# Designing a nanobody against a bacterial DNA polymerase beta-like region

A surface that mixes carboxylates with exposed hydrophobic side chains poses an awkward chemical problem: a binder must cover the greasy parts without stranding charges away from water. The site on this target, a DNA polymerase beta-like region from bacteria, was such a surface, and the binder was a nanobody of 126 residues. All structures and binding outcomes described here were computed, not measured.

Target sequence: MAEIAASIRNSVDLFLAAVKTSYPLTAAYLYGSYAKGTATPWSDIDLALILRTFLHDPYEDQVSLMRLAARIDDRIEPLPFTEDTFTPNNPLVYEIQRYGIPWHDESLASDKPRKISHV

Starting nanobody: QVQLVESGGGLVQAGDSLRLSCAASGRTSSRLAMGWFRQALGKEREFVAVITWSGGRTYYTDSVKGRFTISRDNAKNTVYLQMNSLKPEDTAVYYCARGLILLRRGKPPSLIPKYWGQGTQVTVSS

Co-folded model of the target and the binder:
């Protein structure tokens, strides 16, 4: 997997936490230049967001997610899908499934085990 | 299973108009946008126009703005492309598509197709 800078991870985690408060988010994928390891300082942070359903319609939900992203880190480019639209017969979805990185954070886990630190 | 059937293509002279139709059949599970792509001989398929599910937003590639108009009739599950002031460079196979709108900052909107039609030929002679 490509190594992702801590500041990028923090921005994505904050964004996904905010998304989950309003959207039925089930999964997220990092794709594009950050997933391929070719990102520059001006590259977009491309995120595929898998929703259980669209709240209004795919256009309006994407606009709302872009506004939310701009408040947190305006490099974030969110693209919402549902399971029935996230199929590999679409060239972009095929790219995400081949080169994308499944994103794991606490905002996506409903029953994440607690870590016990001993030191 | 969703099927998309285009109609209305043909041979016309420069300056003429054509109206393409695309009827969608089958169950819809998402509020997908509909749009048109075209492919000229020896070229890659290119985005032409898209309309949102609600019909409230439309987007066009620059070369067709002001000449082409996309519309939809959700009761008939049909999308239309009215093509006015046709030019020889509009000659292509026109494909109906159904999918998600792709919005990216600093770039024109386009469509991420999930379903494609079989295409209809439009030929514009000079």
């Amino acid at each position: 997997m490509a190594e992702i800078a801590a500041s990028i991870r923090n921005s994505v985690d904050l964004f996904l936490a905010a998304v989950k408060t309003s959207y039925p988010l089930t999964a997220a994928y990092l794709y594009g230049s950050y997933a391929k390891g070719t990102a520059t300082p001006w590259s977009d942070i491309d995120l595929a967001l898998i929703l259980r359903t669209f709240l209004h319609d795919p256009y309006e939900d994407q606009v709302s997610l872009m506004r939310l992203a701009a408040r947190i880190d305006d490099r974030i480019e969110p693209l919402p899908f549902t399971e029935d639209t996230f199929t590999p017969n679409n060239p972009l979805v095929y790219e995400i499934q081949r080169y994308g990185i499944p994103w794991h954070d606490e905002s996506l886990a409903s029953d994440k085990p607690r870590k016990i630190s001993h030191v | 299973q969703v099927q998309l059937v285009e109609s209305g293509g043909g041979l016309v002279q420069a300056g003429d108009s054509l109206r393409l139709s695309c009827a969608a059949s089958g169950r819809t599970s998402s509020r997908l946008a509909m749009g048109w792509f075209r492919q000229a001989l020896g070229k890659e398929r290119e985005f032409v126009a898209v309309i949102t599910w609600s019909g409230g937003r439309t987007y066009y590639t620059d070369s067709v703005k002001g000449r082409f108009t996309i519309s939809r009739d959700n009761a008939k599950n049909t999308v239309y492309l009215q093509m006015n002031s046709l030019k020889p460079e509009d000659t292509a196979v026109y494909y109906c598509a159904r999918g998600l709108i792709l919005l990216r900052r600093g770039k024109p909107p386009s469509l991420i197709p999930k379903y494609w039609g079989q295409g209809t030929q439009v030929t514009v002679s000079s």

Residues are numbered sequentially along each chain, not by an antibody convention. In the starting model, the binder's CDR1 lay against target H56, D57 and D84, CDR2 met target Y59, and CDR3 spread over both hydrophobic and acidic residues. Every substitution below is in the binder. Each design was made from, and compared with, the best one so far, called the reference.

## S29F/R31N/I101L

With S29F/R31N/I101L, predicted affinity fell far below that of the starting reference. Binder S29 had hydrogen-bonded to target D84, R31 had lain on target H56 and D57 while bonding to the H56 backbone, and I101 had packed on target Y59. Phenylalanine cannot replace the serine's bond, and asparagine lacks arginine's reach. The variant had no reliable pose, however, so the loss could not be traced to one position.

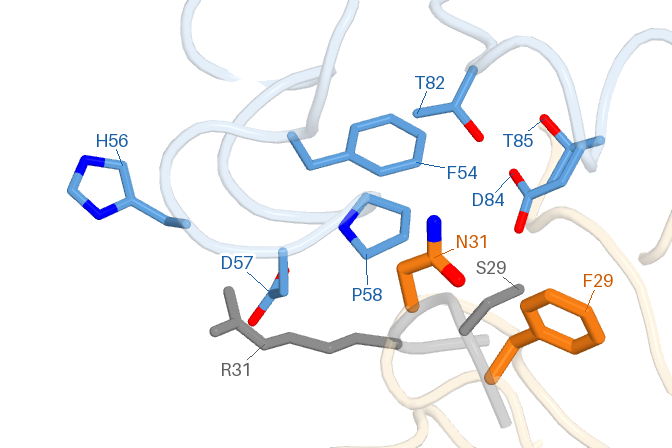
R31N and S29F near target H56, D57 and D84, with old side chains in gray, new ones in orange and target residues in blue. Each close-up shows one of several predicted models, with close polar atoms joined by dashes; only those that persist from model to model count as bonds in the text.

## L103S

The thing to know about L103S is that it weakened the predicted interaction. In CDR3, L103 had packed against Y59, Q62 and M66 on a target helix, with its backbone bonded to Q62. The serine variant could not be placed with confidence. A small polar side chain probably left too much of that largely nonpolar surface uncovered.

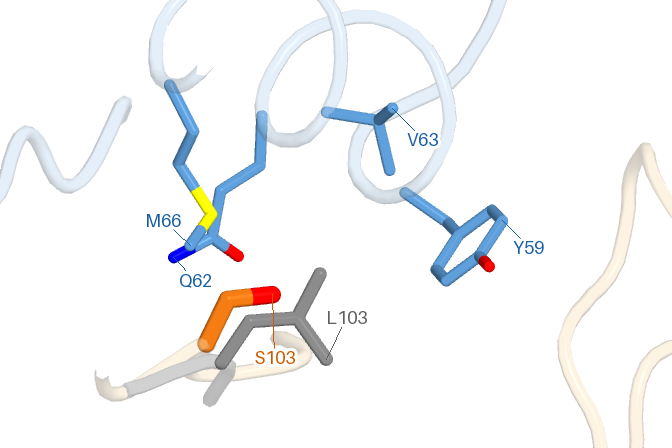
L103S, laid onto the earlier pose, beside target Y59, Q62, V63 and M66.

## R31Y/S54Y/L100F

The effect of R31Y/S54Y/L100F on predicted binding was strongly detrimental. Aromatic rings replaced R31 beside target H56, S54 at the edge of target D57, and L100, which had nestled among target F54, P58, F81 and T85. Crowding is a plausible cause, particularly around the leucine, but no dependable complex emerged to confirm it.

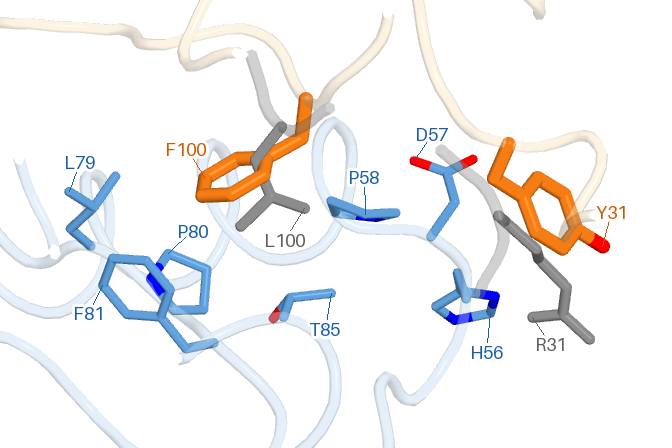
L100F and R31Y with target H56, D57, P58, F81 and T85.

## R31Q/L103F/R105S

R31Q/L103F/R105S was highly unfavorable for modelled binding and left the pose uncertain. Besides altering the contacts of R31 and L103, it removed CDR3's R105, which had formed a salt bridge with target E77 and hydrogen bonds to the backbone of target M66 and I76. Serine has neither the charge nor the length for that job, although the other substitutions may have shared the blame.

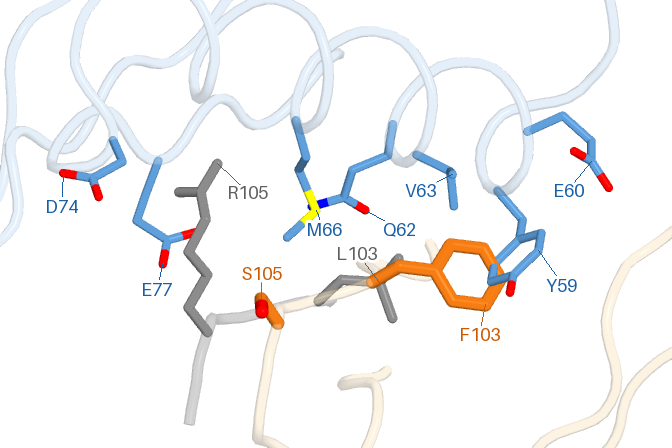
R105S and L103F, laid onto the earlier pose, near target Y59, Q62, M66 and E77.

## S29Y/S30A/P113S

Consider S29Y/S30A/P113S, which worsened predicted binding. Both CDR1 serines had hydrogen-bonded to target D84, whereas P113 in CDR3 had only grazed target N90. Losing the small hydroxyl donors could have mattered, as could loosening the loop by removing a proline. The model did not settle on a binding mode that would distinguish these explanations.

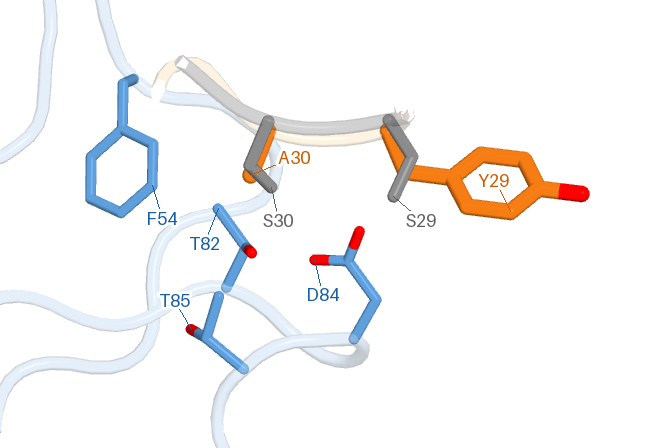
S29Y and S30A near target F54, T82, D84 and T85.

## R31H/T52S/K114V

With R31H/T52S/K114V, predicted affinity rose far above the reference. In CDR3, V114 gave up the lysine's salt bridge and backbone contact with target D84, packed on target T85 instead, and kept its backbone bond to target N89. H31 merely brushed target P58, and S52 traded packing on target Y59 for a light touch on target D57.

Elsewhere, binder S54 gained hydrogen bonds to target D57, and binder I112 gained packing on target N90. The smaller side chains may have let the loops seat better, though no single substitution could be credited. All three were carried forward into the new reference.

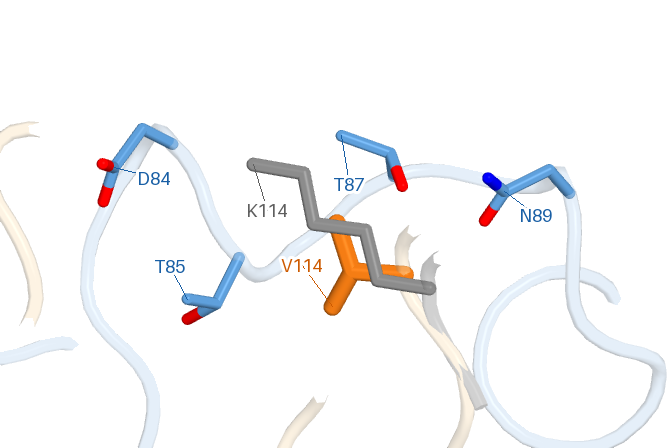
K114V beside target D84, T85, T87 and N89.

## I101L

I101L sharply weakened the predicted interaction. Leucine packed on target Y59 just as isoleucine had, and the only contact lost was between binder V114 and target T85. That hardly explains so large a drop. Isoleucine's branching close to the backbone may have helped hold CDR3 in shape.

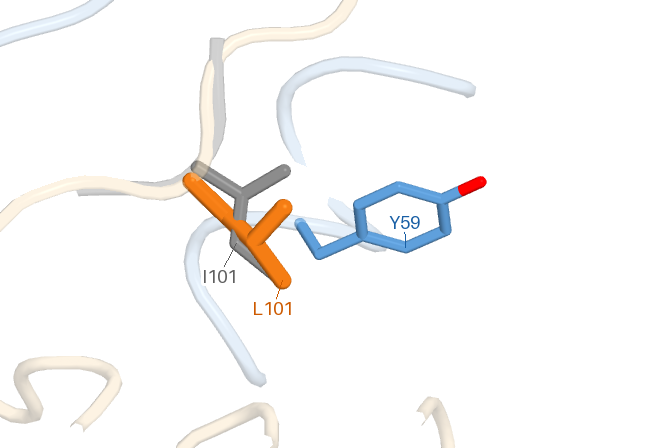
I101L against target Y59.

## S29R/R104V/I112T

The effect of S29R/R104V/I112T on computed binding was severely detrimental. R29 scarcely reached target D84, to which the serine had hydrogen-bonded. V104 lost the arginine's salt bridge with target D46 and hydrogen bond to target Y31. I112 had packed on target L79, F81, N90 and L92, but threonine only skimmed N90 and L92. Polar and nonpolar contacts thus disappeared together, with little to replace them.

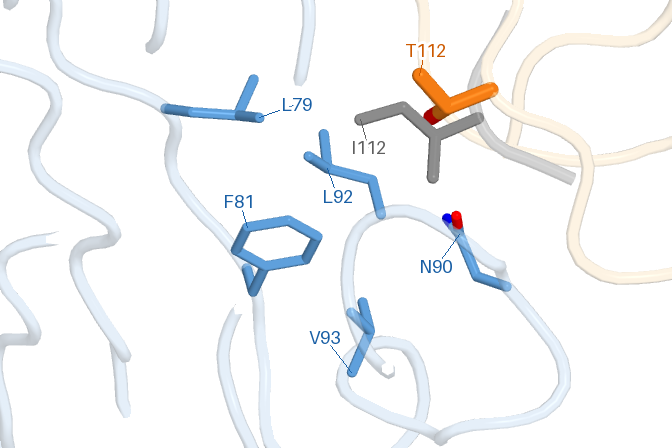
I112T near target L79, F81, N90 and L92.

## S29V/Y59R/P113Y

S29V/Y59R/P113Y was very unfavorable for predicted binding. V29 made no lasting contact, and replacing the binder's Y59 in CDR2 removed its packing and hydrogen bond with the target's Y59. Y113 did pack on target N89 and N90 and bond to N89, and binder H31 and S52 gained contacts too. These gains apparently could not offset the losses, which extended to contacts of binder L100, R104 and V114.

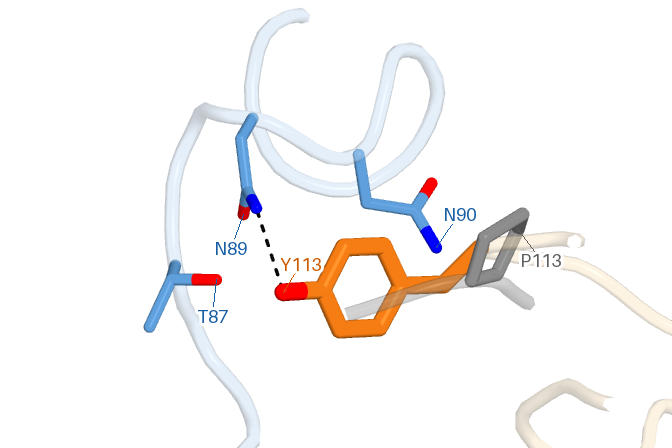
P113Y beside target T87, N89 and N90.

## S29G/S54P/Y59F

Next came S29G/S54P/Y59F, which lowered predicted affinity. G29 let go of target D84. P54 still packed on target D57 but, having neither a hydroxyl nor a backbone NH, lost the serine's hydrogen bonds to it. F59 likewise kept its packing on target Y59 without the hydrogen bond. Binder I101 gained a backbone bond to target Q62, while W53 and I112 lost some packing. The pattern suggested that nonpolar contact alone served these positions less well.

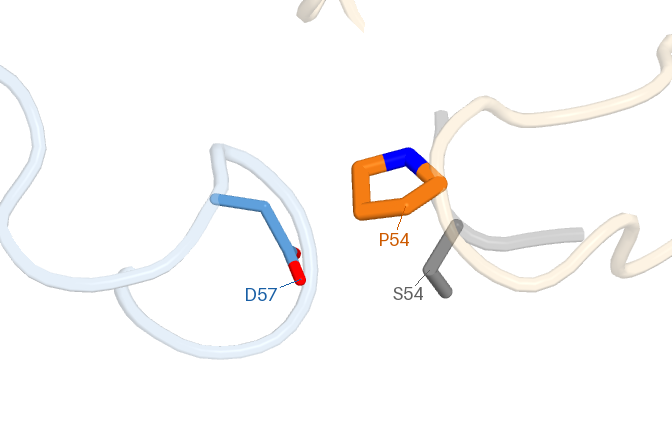
S54P against target D57.

## V114F

With V114F, predicted affinity diminished relative to the reference. The ring kept the contacts with target T85 and N89 and added packing on target F81 and N90, and new polar contacts appeared elsewhere in CDR3. Meanwhile, binder L100 lost target T85, I112 lost target N90, and R104 lost target Y31. The ring may have competed with its neighbors for space, though the contacts alone did not settle the balance.

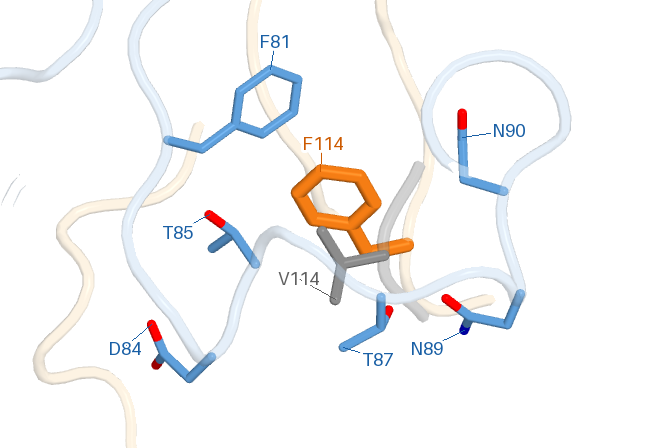
V114F among target F81, T85, N89 and N90.

## Y59P/R104L/R105Y

Y59P/R104L/R105Y greatly weakened the modelled interaction, and no trustworthy pose remained. It removed the binder tyrosine that met target Y59, along with the arginines paired with target D46 and E77. Neutral side chains would leave those carboxylates without counter-charges, and proline might also have distorted CDR2.

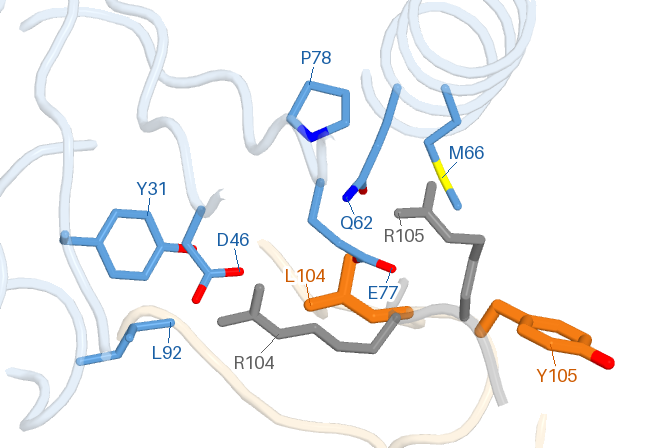
R105Y and R104L, laid onto the earlier pose, near target Y31, D46, M66 and E77.

## R104M

The effect of R104M on predicted binding was detrimental. Methionine made only glancing contact with target E77, and the salt bridge to target D46 and hydrogen bond to target Y31 were gone. Since methionine retains much of arginine's length and flexibility, this single substitution pointed to the charged guanidinium group as the useful part.

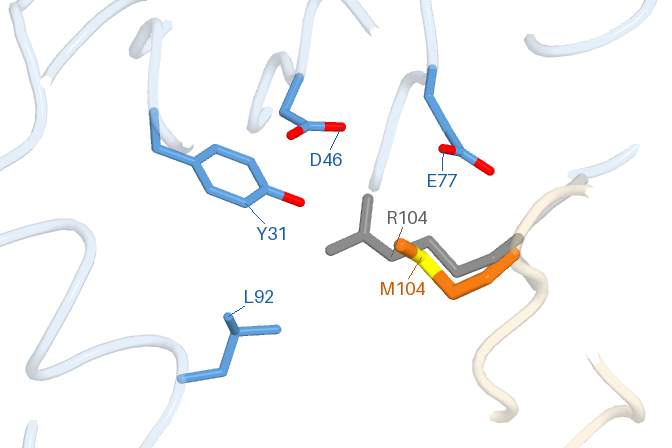
R104M near target Y31, D46, E77 and L92.

## K107Q/I112S/V114Y

K107Q/I112S/V114Y was favorable for predicted binding. Position 107 in CDR3 made no stable contact before or after. S112 exchanged the isoleucine's packing for side-chain and backbone hydrogen bonds to target N90, while Y114 packed on target T85 and N90 and bonded to the T85 backbone. Binder L102 picked up target L92, R104 gained target D44 but lost Y31, R105 regained the target M66 backbone, and L100 lost target F54 and T85.

Shrinking residue 112 may have made room for a ring at 114, which would fit the poorer result of phenylalanine beside isoleucine. The tyrosine hydroxyl could also have made the difference, and neither idea was tested alone. This design became the reference, with all three substitutions retained.

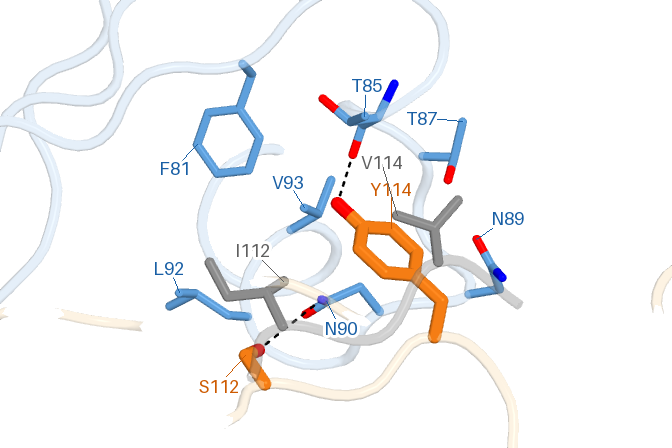
V114Y and I112S near target F81, T85, N89, N90 and L92.

## R57G

Consider R57G, which improved predicted binding. In CDR2, R57 had packed on target Y59 and formed a salt bridge with target E60. Glycine kept only a faint contact with that tyrosine, but binder S54 now hydrogen-bonded to E60. An exposed salt bridge can be worth little once desolvation and side-chain ordering are paid for, and glycine may have let the loop adjust. The substitution was kept.

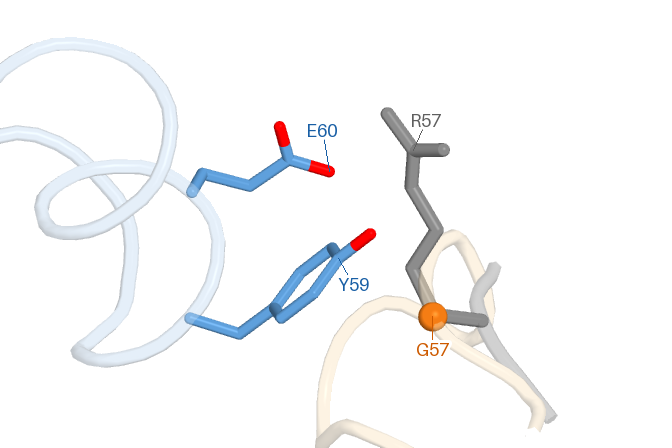
R57G beside target Y59 and E60.

## The resulting design

The best design overall carried R31H/T52S/R57G/K107Q/I112S/K114Y. It was predicted to bind far better than the starting nanobody, through a confidently modelled interface built on CDR2 and CDR3.

Final nanobody: QVQLVESGGGLVQAGDSLRLSCAASGRTSSHLAMGWFRQALGKEREFVAVISWSGGGTYYTDSVKGRFTISRDNAKNTVYLQMNSLKPEDTAVYYCARGLILLRRGQPPSLSPYYWGQGTQVTVSS

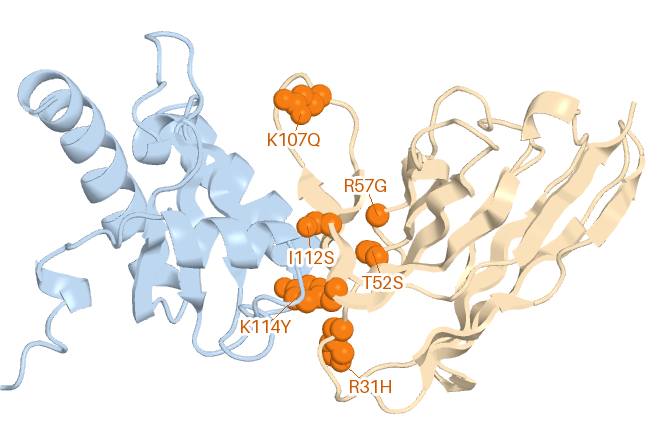
The whole final complex, with the target in pale blue, the binder in pale orange and side chains that differ from the start as orange spheres.

## What this target wants from a binder

The predictions favored an aliphatic stretch in CDR3: L100 on target P58 and F81, I101 on target Y59, L102 on target L79 and L92, and L103 on target Y59, Q62 and M66. Next to it they favored arginines, with R104 facing target D44 and D46 and R105 engaging target E77 and the nearby backbone. Single substitutions supported I101, L103 and R104 directly, whereas the case for R105 rested on its contacts and on combined changes.

Around this core, the models favored hydroxyl-bearing side chains: S54 for target D57 and E60, Y59 for the target's Y59, and S112 together with Y114 for the target loop from T85 to N90. In CDR2, S52 and W53 added packing on target Y59 and D57, respectively, and glycine was preferred to arginine at 57.

The predictions argued against neutralizing the CDR3 arginines, putting serine at 103 or leucine at 101, and placing phenylalanine at 114 beside I112. Every design that replaced S29 also fared worse, though always with other changes. Charge pairing was not useful everywhere: the salt bridge at 104 appeared to matter, while those at 57 and 114 were given up in designs predicted to bind better.